# Mutating a nanobody against a TetR-type protein

The target was an HTH tetR-type domain-containing protein from Bacteroidota.

Target sequence: MAVSKTRAKLVDVARQLFAKKGVDDTTMNDIAVASKKGRRTLYTYFKSKEDIYMAVVESELEMLSDAMEQVAKKDITPDEKILKLIETHLDSIKMVVYRNGTLRAGFFRNIWRVEAVRKNFDAKEIKLFKQVLAEGKDKGIFDIDNVDIIADIVHYCIKGIEVPYIRGQIAEELDDEAGWAYVAKIVFGALGRKDTGKE

Starting nanobody, numbered sequentially like the target: QVQLVESGGGLVQSGDSLRLSCTASGRDIVLSDLGWYRQAPGKRRELVADITFDGKINYADSVKGRFTISRDNTKDTVYLQMNSLKPEDTAVYYCNAYDLPRQKDYWGKGTQVTVSS

The predicted pose of the binder on its target:
């Protein structure tokens, strides 16, 4: 699908204003002025502030989905890939916080409350987890019996830690190599990973 | 944490082409802004080209139309295709990755490019 450069600019300008002023304090006129596109052009693409807010949320989730898909294309073993997918999800959330300036965890919490918008991202992520888990089961790397249920559980576990993670409520060491060794230990233990020759 | 290794440098004649590669290890570069910088003797390190995590590309004026930056996230590699090389392009070329989630820069050790007239 071709995306208008004008629409993309309006979404990006809106995102920046929402991050600075908050959604409540940002008007459609503010967006039109900041984008230098005029109110008529803005209303050609978006009927309300709520519509453009939803487009901002979709844009951020698409970035997460794109990053996950790129990692899923790597030619690496299923056990390495599942860890990289988990890391990429959490890294993407940190990056969304970073690129939105002083955006508070409240903005990101509100994004995750918008069920209809998140539905496509959740489905794509679960599909990627199913593919990796099925490959690992078929290759004898993981000792798991129900790929579908386990993919759902993995997805919801990651979803459940998103807010604590961006709020710093999980140890900051998680961002270094030592912290990721603990994640690997938990994940491989839960998946019954068989001998890979690595510690 | 992230190690960057450049390759593809060398000695060439004016008008020749070279392709630089930089491969990252340790951590994925999928959420990194990537770039090539260069430093000639007695000069400051300068930006040559960069490519953001979402694919936006910027070139220094002196290389526009001659150099092309690209990335392959599945191989954790960034490339610089250098065409129509000039003696002024002689420098050590450095690979850079800016890890957006952690807000940290990583640098390679550099590769020498020498263009004789």
């Amino acid at each position: 699908m071709a995306v208008s450069k004008t629409r993309a600019k309006l979404v990006d300008v809106a995102r920046q204003l929402f991050a600075k002023k908050g959604v409540d304090d940002t008007t459609m006129n503010d967006i039109a002025v900041a984008s230098k596109k005029g109110r008529r052009t803005l209303y050609t693409y978006f009927k309300s502030k709520e519509d453009i807010y939803m487009a901002v949320v979709e844009s951020e989730l698409e970035m997460l989905s794109d990053a996950m898909e790129q990692v899923a294309k790597k030619d690496i073993t299923p056990d390495e890939k599942i860890l990289k997918l988990i890391e990429t999800h959490l890294d993407s959330i940190k990056m969304v916080v970073y690129r939105n300036g002083t955006l508070r965890a409240g903005f990101f919490r509100n994004i995750w409350r918008v069920e209809a918008v998140r539905k496509n991202f959740d489905a794509k992520e679960i599909k990627l987890f199913k593919q990796v888990l099925a490959e690992g089961k078929d290759k004898g790397i993981f000792d798991i019996d129900n790929v579908d249920i386990i993919a759902d559980i993995v997805h919801y576990c990651i979803k459940g830690i998103e807010v604590p993670y961006i709020r710093g409520q999980i140890a900051e060491e998680l961002d270094d190599e030592a912290g990721w060794a603990y994640v690997a230990k938990i994940v491989f233990g839960a998946l019954g990973r068989k001998d890979t020759g690595k510690e | 944490q992230v190690q960057l290794v450049e390759s593809g440098g060398g000695l060439v004649q004016s008008g020749d082409s070279l392709r630089l590669s930089c491969t990252a290890s340790g951590r994925d570069i999928v959420l990194s802004d990537l770039g090539w910088y260069r430093q000639a003797p007695g000069k400051r390190r300068e930006l040559v080209a960069d490519i953001t995590f979402d694919g936006k590309i910027n070139y220094a004026d002196s290389v526009k139309g001659r150099f092309t930056i690209s990335r392959d996230n599945t191989k954790d590699t960034v490339y610089l295709q250098m065409n129509s090389l000039k003696p002024e392009d002689t420098a050590v070329y450095y690979c850079n990755a800016y890890d957006l989630p952690r807000q940290k820069d990583y640098w390679g050790k550099g590769t020498q490019v020498t263009v004789s007239s």

All structures and effects on binding described here were computed, not measured in the laboratory.

## 1. Arg27His and Leu100Tyr

In the starting nanobody, Arg27 of CDR1 formed a salt bridge with target Glu87 and a hydrogen bond to the backbone of target Asp175, while Leu100 of CDR3 rested against target Met95. With Arg27His and Leu100Tyr together, predicted binding was weaker, and the starting design remained the current lead.

Tyr100 reached target Met95 and Tyr98, but His27 made no lasting contact. Histidine is shorter than arginine and mostly uncharged, so the lost salt bridge was a plausible cause, although neither mutation was tested alone.

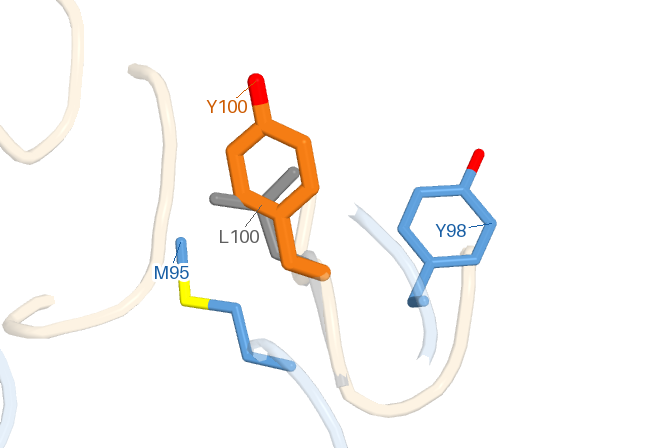
Leu100Tyr beside target Met95 and Tyr98, with the old side chain in gray, the new one in orange and target residues in blue. Only one of the repeated predictions is pictured each time, with dashes for its possible hydrogen bonds; some don't hold up in repeat predictions, and the text doesn't count them.

## 2. Leu100Arg and Pro101Tyr

This mutant altered neighboring CDR3 residues: Leu100, which touched target Met95, and Pro101, which lay against target Asp91. Predicted binding was greatly reduced, and the pair was discarded.

The complex could not be modelled reliably. Either a charge beside the methionine or a bulky ring in place of proline might have disturbed the fit.

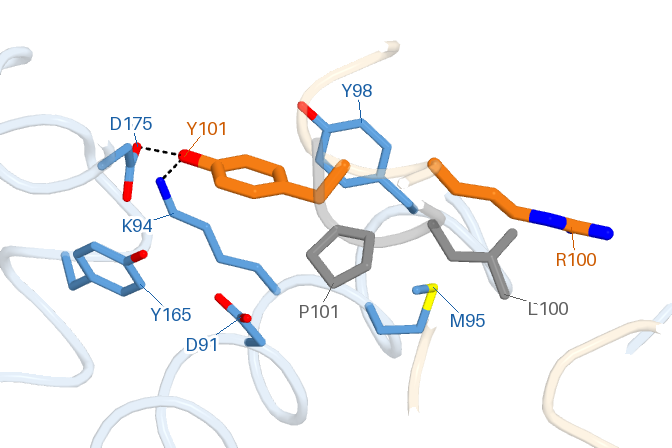
Leu100Arg and Pro101Tyr near target Asp91, Lys94, Met95 and Tyr98.

## 3. Leu31His and Pro101Val

Leu31 of CDR1 sat against target Asp91, Ser92 and Met95, sharing Asp91 with the nanobody's Pro101. Introducing Leu31His and Pro101Val left predicted binding essentially unchanged, so neither was kept.

His31 retained the leucine's contacts, reached target Thr88 and hydrogen-bonded to Ser92, while Val101 added target Lys94. The cost of taking a polar ring out of water may have offset these gains.

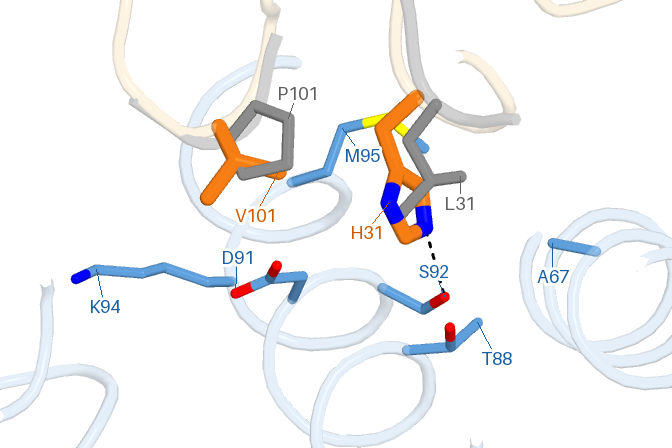
Leu31His and Pro101Val among target Thr88, Asp91, Ser92, Lys94 and Met95.

## 4. Asp28Glu

Asp28 of CDR1 formed salt bridges with target Lys74 and Lys84. Lengthening it to glutamate made little difference to predicted binding, and the current lead stood.

Glu28 preserved the salt bridges and also leaned on Lys84, but framework Asn73 lost its backbone hydrogen bond to Lys74. The flexible lysines apparently accommodated either acid.

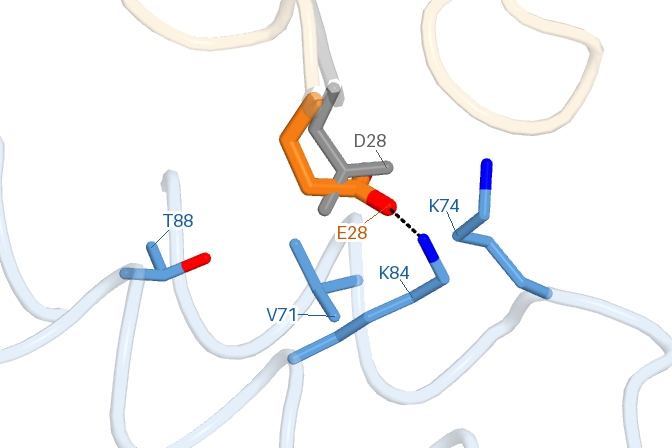
Asp28Glu with target Lys74 and Lys84.

## 5. Leu31Phe and Pro101Tyr

Aromatic rings replaced the nanobody's Leu31, which touched target Asp91, Ser92 and Met95, and Pro101, which touched Asp91. The mutant was rejected, with far weaker predicted binding.

No dependable binding arrangement emerged. Pro101Tyr had also been present in mutant 2, making it the likelier culprit, though it was never isolated.

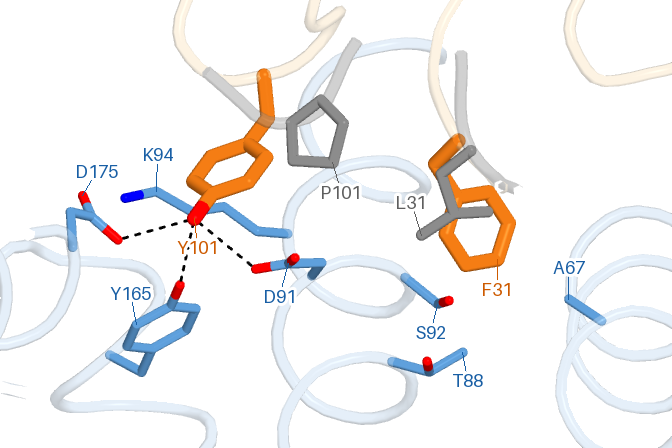
Leu31Phe and Pro101Tyr around target Asp91, Ser92 and Lys94.

## 6. Gln103Arg

Gln103 of CDR3 lay against target Tyr98. With arginine in its place, predicted binding was about the same, and glutamine was retained.

Arg103 touched the same tyrosine, and the nanobody's Pro101 gained contact with target Met95. The added charge formed no salt bridge, suggesting that either long side chain could serve here.

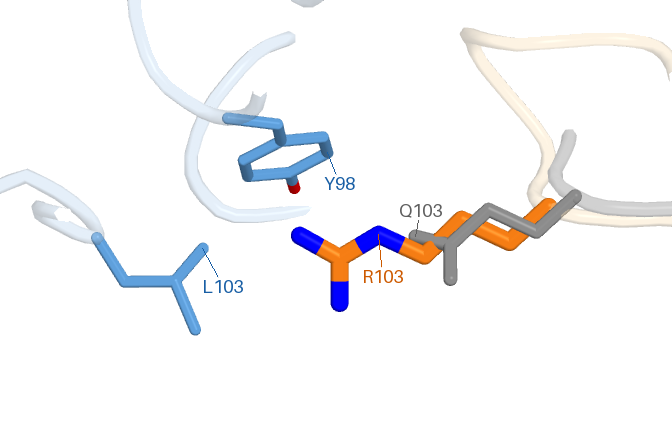
Gln103Arg near target Tyr98 and Leu103.

## 7. Asp28Pro

This mutation removed the acid that paired the nanobody's position 28 with target Lys74 and Lys84. Predicted binding hardly moved, and the current lead was kept.

Pro28 nestled against target Val71 and Lys84. Elsewhere in the nanobody, Gln103 gained a hydrogen bond to target Tyr98, and Asn73 lost its backbone bond to Lys74. The salt bridges seemed dispensable, perhaps because water competes well for surface charges.

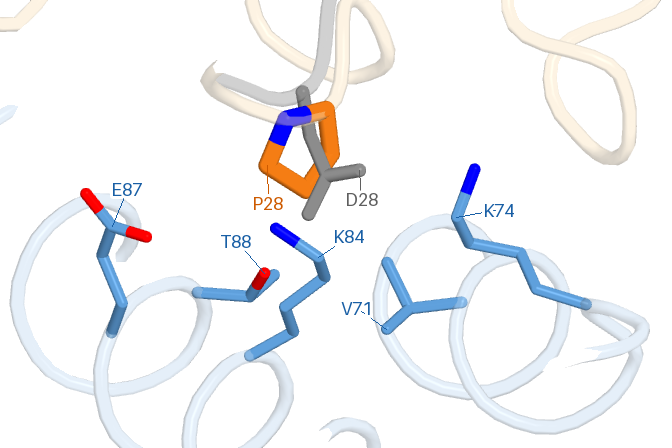
Asp28Pro near target Val71, Lys74 and Lys84.

## 8. Pro101Val

The nanobody's Pro101, in contact with target Asp91, was now changed to valine on its own. Predicted binding was effectively unchanged, and proline stayed.

Val101 touched Asp91 and target Lys94, as in mutant 3. A compact side chain apparently sufficed without proline's backbone constraint. The result also implied that Leu31His had been roughly neutral.

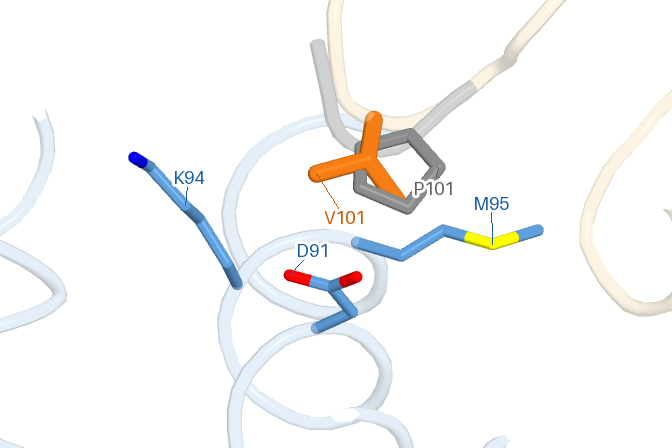
Pro101Val beside target Asp91, Lys94 and Met95.

## 9. Asp28Ser and Leu31Phe

Both mutations fell in CDR1, where Asp28 paired with target Lys74 and Lys84, and Leu31 contacted target Asp91, Ser92 and Met95. Predicted binding was stronger, and this mutant became the current lead.

Ser28 only grazed target Val71 and Lys74. Phe31 kept the leucine's contacts and extended to target Ala67, while the nanobody's Pro101 gained Met95. The larger ring probably filled the space between helices better, though this mutant alone could not apportion the credit. It did strengthen the suspicion that Pro101Tyr had disrupted mutant 5.

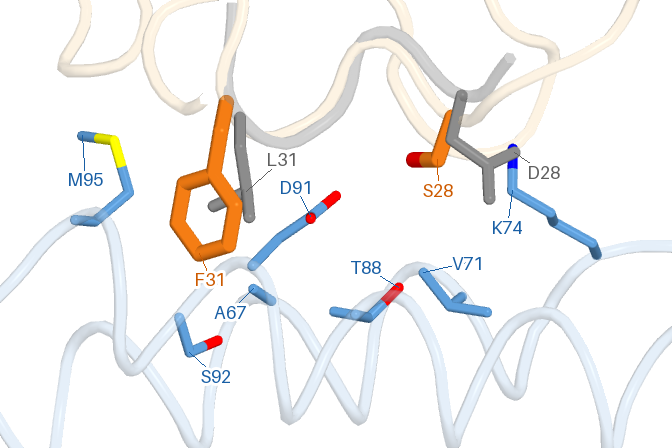
Asp28Ser and Leu31Phe with target Ala67, Val71, Lys74, Asp91, Ser92 and Met95.

## 10. Arg102Lys

Arg102 of CDR3 formed salt bridges with target Glu87 and Asp91. Exchanging it for lysine improved predicted binding, so the current lead now carried Asp28Ser, Leu31Phe and Arg102Lys.

Lys102 gave up those bridges and hydrogen-bonded to the backbone of target Asp175. The nanobody's Arg27 now paired with Asp91 as well as Glu87, and Gln103 replaced Leu100 against target Tyr98. The arginines may previously have competed for the same acidic patch.

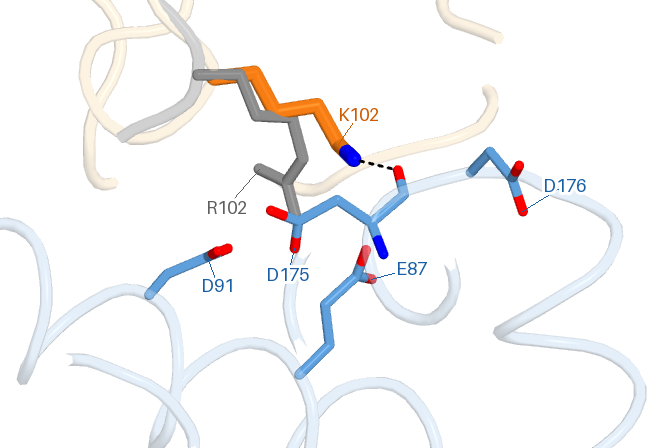
Arg102Lys near target Glu87, Asp91 and Asp175.

## 11. Phe53Met

In the current lead, Phe53 of CDR2 lay against target Met63, Met95 and Arg99. Substituting methionine sharply reduced predicted binding, and phenylalanine was retained.

Met53 still touched both methionines but no longer contacted Arg99. A flat aromatic ring can interact favorably with both sulfur and arginine's charged group, which probably explained why hydrophobicity alone was insufficient.

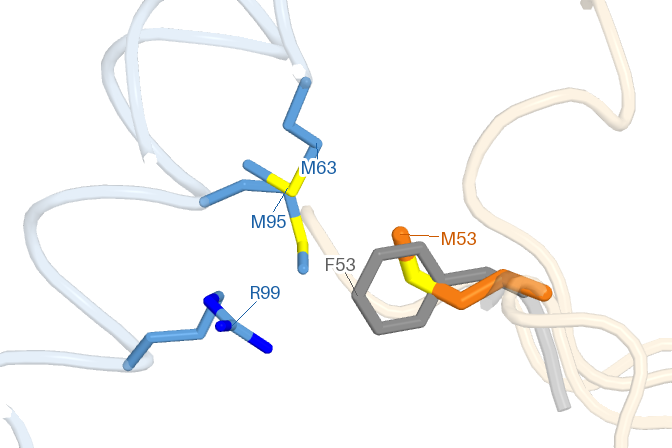
Phe53Met with target Met63, Met95 and Arg99.

## 12. Val30Arg

Val30 of CDR1 made nonpolar contacts with target Ala67 and Val71. Predicted binding became much weaker with arginine here, and the mutation was dropped.

Arg30 formed a salt bridge with target Asp66 and a hydrogen bond to Gln70, but lost the valine's contacts. The nanobody's Leu100 also replaced Gln103 at target Tyr98. The new polar bonds apparently could not make up for a snug hydrophobic fit.

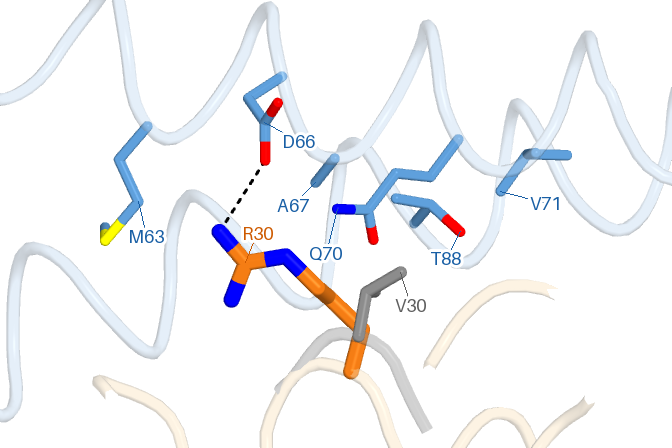
Val30Arg near target Asp66, Ala67, Gln70 and Val71.

## 13. Phe53Lys

Lysine was next placed at the nanobody's position 53, where phenylalanine contacted target Met63, Met95 and Arg99. Predicted binding fell steeply, leaving the current lead in place.

No credible complex was obtained. Besides removing the ring, the mutation would have put a positive charge beside methionines and an arginine, a poor chemical match.

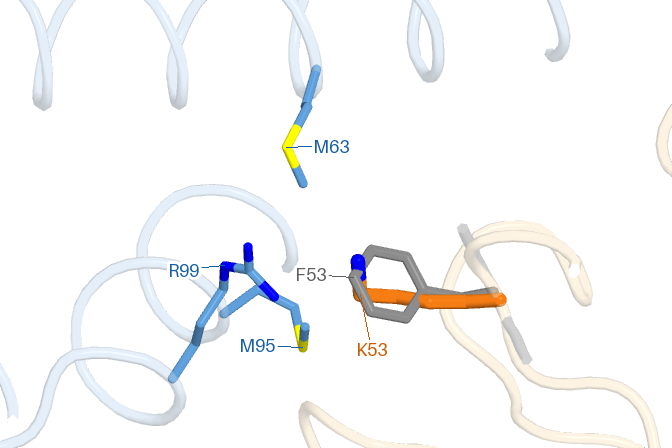
Phe53Lys near target Met63, Met95 and Arg99.

## 14. Ser28Thr and Val30Arg

The nanobody's Ser28 brushed target Val71, Lys74 and Lys84, while Val30 sat against Ala67 and Val71. Combining Ser28Thr with Val30Arg gave far weaker predicted binding, and neither was adopted.

Thr28 stayed marginal, and Arg30 engaged target Asp66, Ala67 and Gln70, but not Val71. Framework contacts shifted, with Asn73 no longer resting against target Gln70 and Thr74 leaving target Lys73. Since Val30Arg alone had been similarly costly, it probably accounted for the loss.

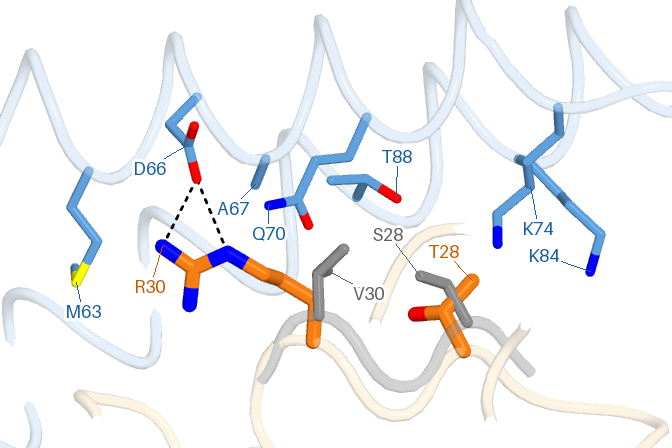
Ser28Thr and Val30Arg near target Asp66, Ala67, Gln70, Lys74 and Lys84.

## 15. Arg27Trp

Arg27 of the current lead made salt bridges with target Glu87 and Asp91. With tryptophan in its place, predicted binding was severely reduced, so arginine stayed.

Trp27 only skimmed target Lys84. The nanobody's Lys102 took over the salt bridges but abandoned target Asp175, and its Asp99 came close to the like-charged target Asp91. Together with mutant 1, this suggested that position 27 needed a long, positive side chain.

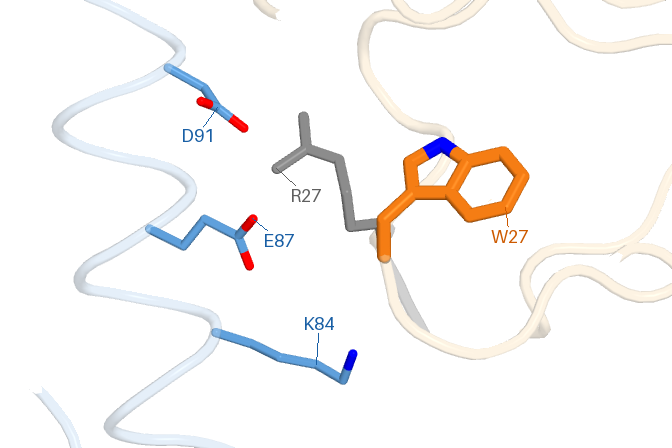
Arg27Trp near target Lys84, Glu87 and Asp91.

## 16. Phe31Leu

The nanobody's Phe31, which touched target Ala67, Asp91, Ser92 and Met95, was returned to leucine. The reversion weakened predicted binding and was not kept.

Leu31 fell short of Ala67, and the nanobody's Pro101 lost Met95, undoing the contacts gained in mutant 9. This isolated a contribution from phenylalanine, probably through fuller packing.

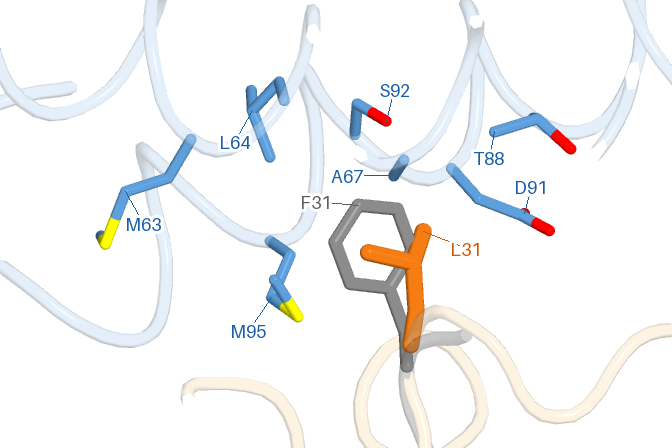
Phe31Leu with target Ala67, Asp91, Ser92 and Met95.

## 17. Val30Arg and Leu100Ile

This mutant changed the nanobody's Val30, beside target Ala67 and Val71, and Leu100, beside target Met95. Predicted binding was reduced, and the current lead was retained.

Arg30 lay against target Asp66 and Ala67 without a salt bridge, while Ile100 touched Met95 and Tyr98. The nanobody's Phe53 lost target Met63, and Asn73 lost Gln70. The penalty was smaller than for Val30Arg alone, so isoleucine may have compensated in part, though the contacts did not clearly show how.

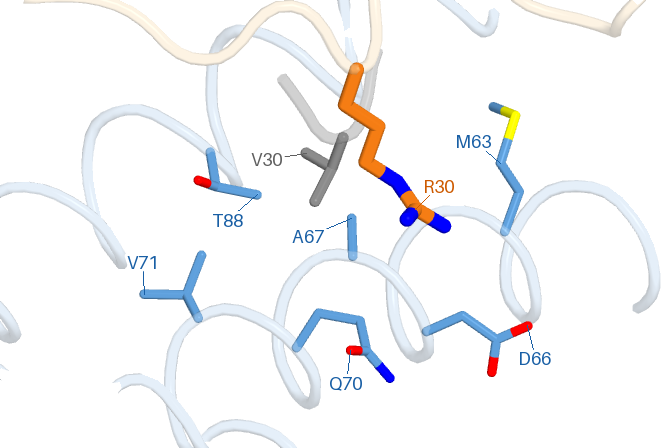
Val30Arg near target Asp66, Ala67 and Val71.

## The final design

Mutant 10, carrying Asp28Ser, Leu31Phe and Arg102Lys, was the best overall. Its predicted binding was much stronger than that of the starting nanobody, although its interface was modelled with only moderate confidence.

Final sequence: QVQLVESGGGLVQSGDSLRLSCTASGRSIVFSDLGWYRQAPGKRRELVADITFDGKINYADSVKGRFTISRDNTKDTVYLQMNSLKPEDTAVYYCNAYDLPKQKDYWGKGTQVTVSS

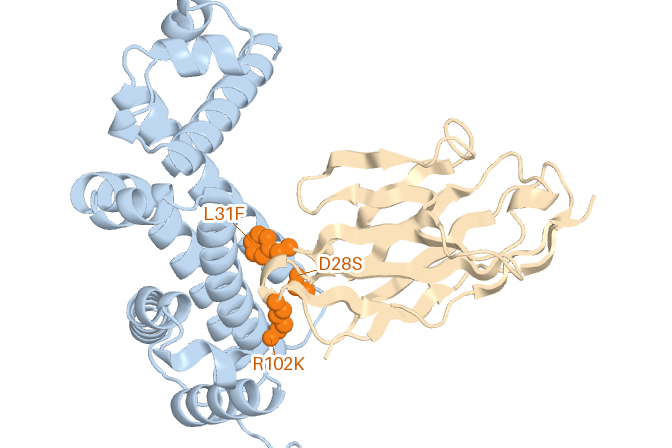
The final complex, with the target in pale blue, the nanobody in pale orange and the side chains that differ from the start as orange spheres.

## What the predictions favored

The predictions favored close nonpolar packing on the target's helices. Phenylalanine suited nanobody position 31, between target Ala67 and Met95, and position 53, against target Met63, Met95 and Arg99. The small hydrophobic valine suited position 30, beside target Ala67 and Val71.

At target Glu87 and Asp91, the preferred arrangement was arginine at nanobody position 27, with lysine at 102 turned toward the backbone of target Asp175. The nanobody's Leu100 and Gln103 covered target Met95 and Tyr98, and position 101 accepted compact proline or valine. Position 28 was permissive and did not need an acid.

The changes to avoid, by these predictions, were removing Arg27, replacing the aromatic ring at 53, shrinking Phe31 to leucine, placing arginine at 30 and, probably, introducing tyrosine at 101.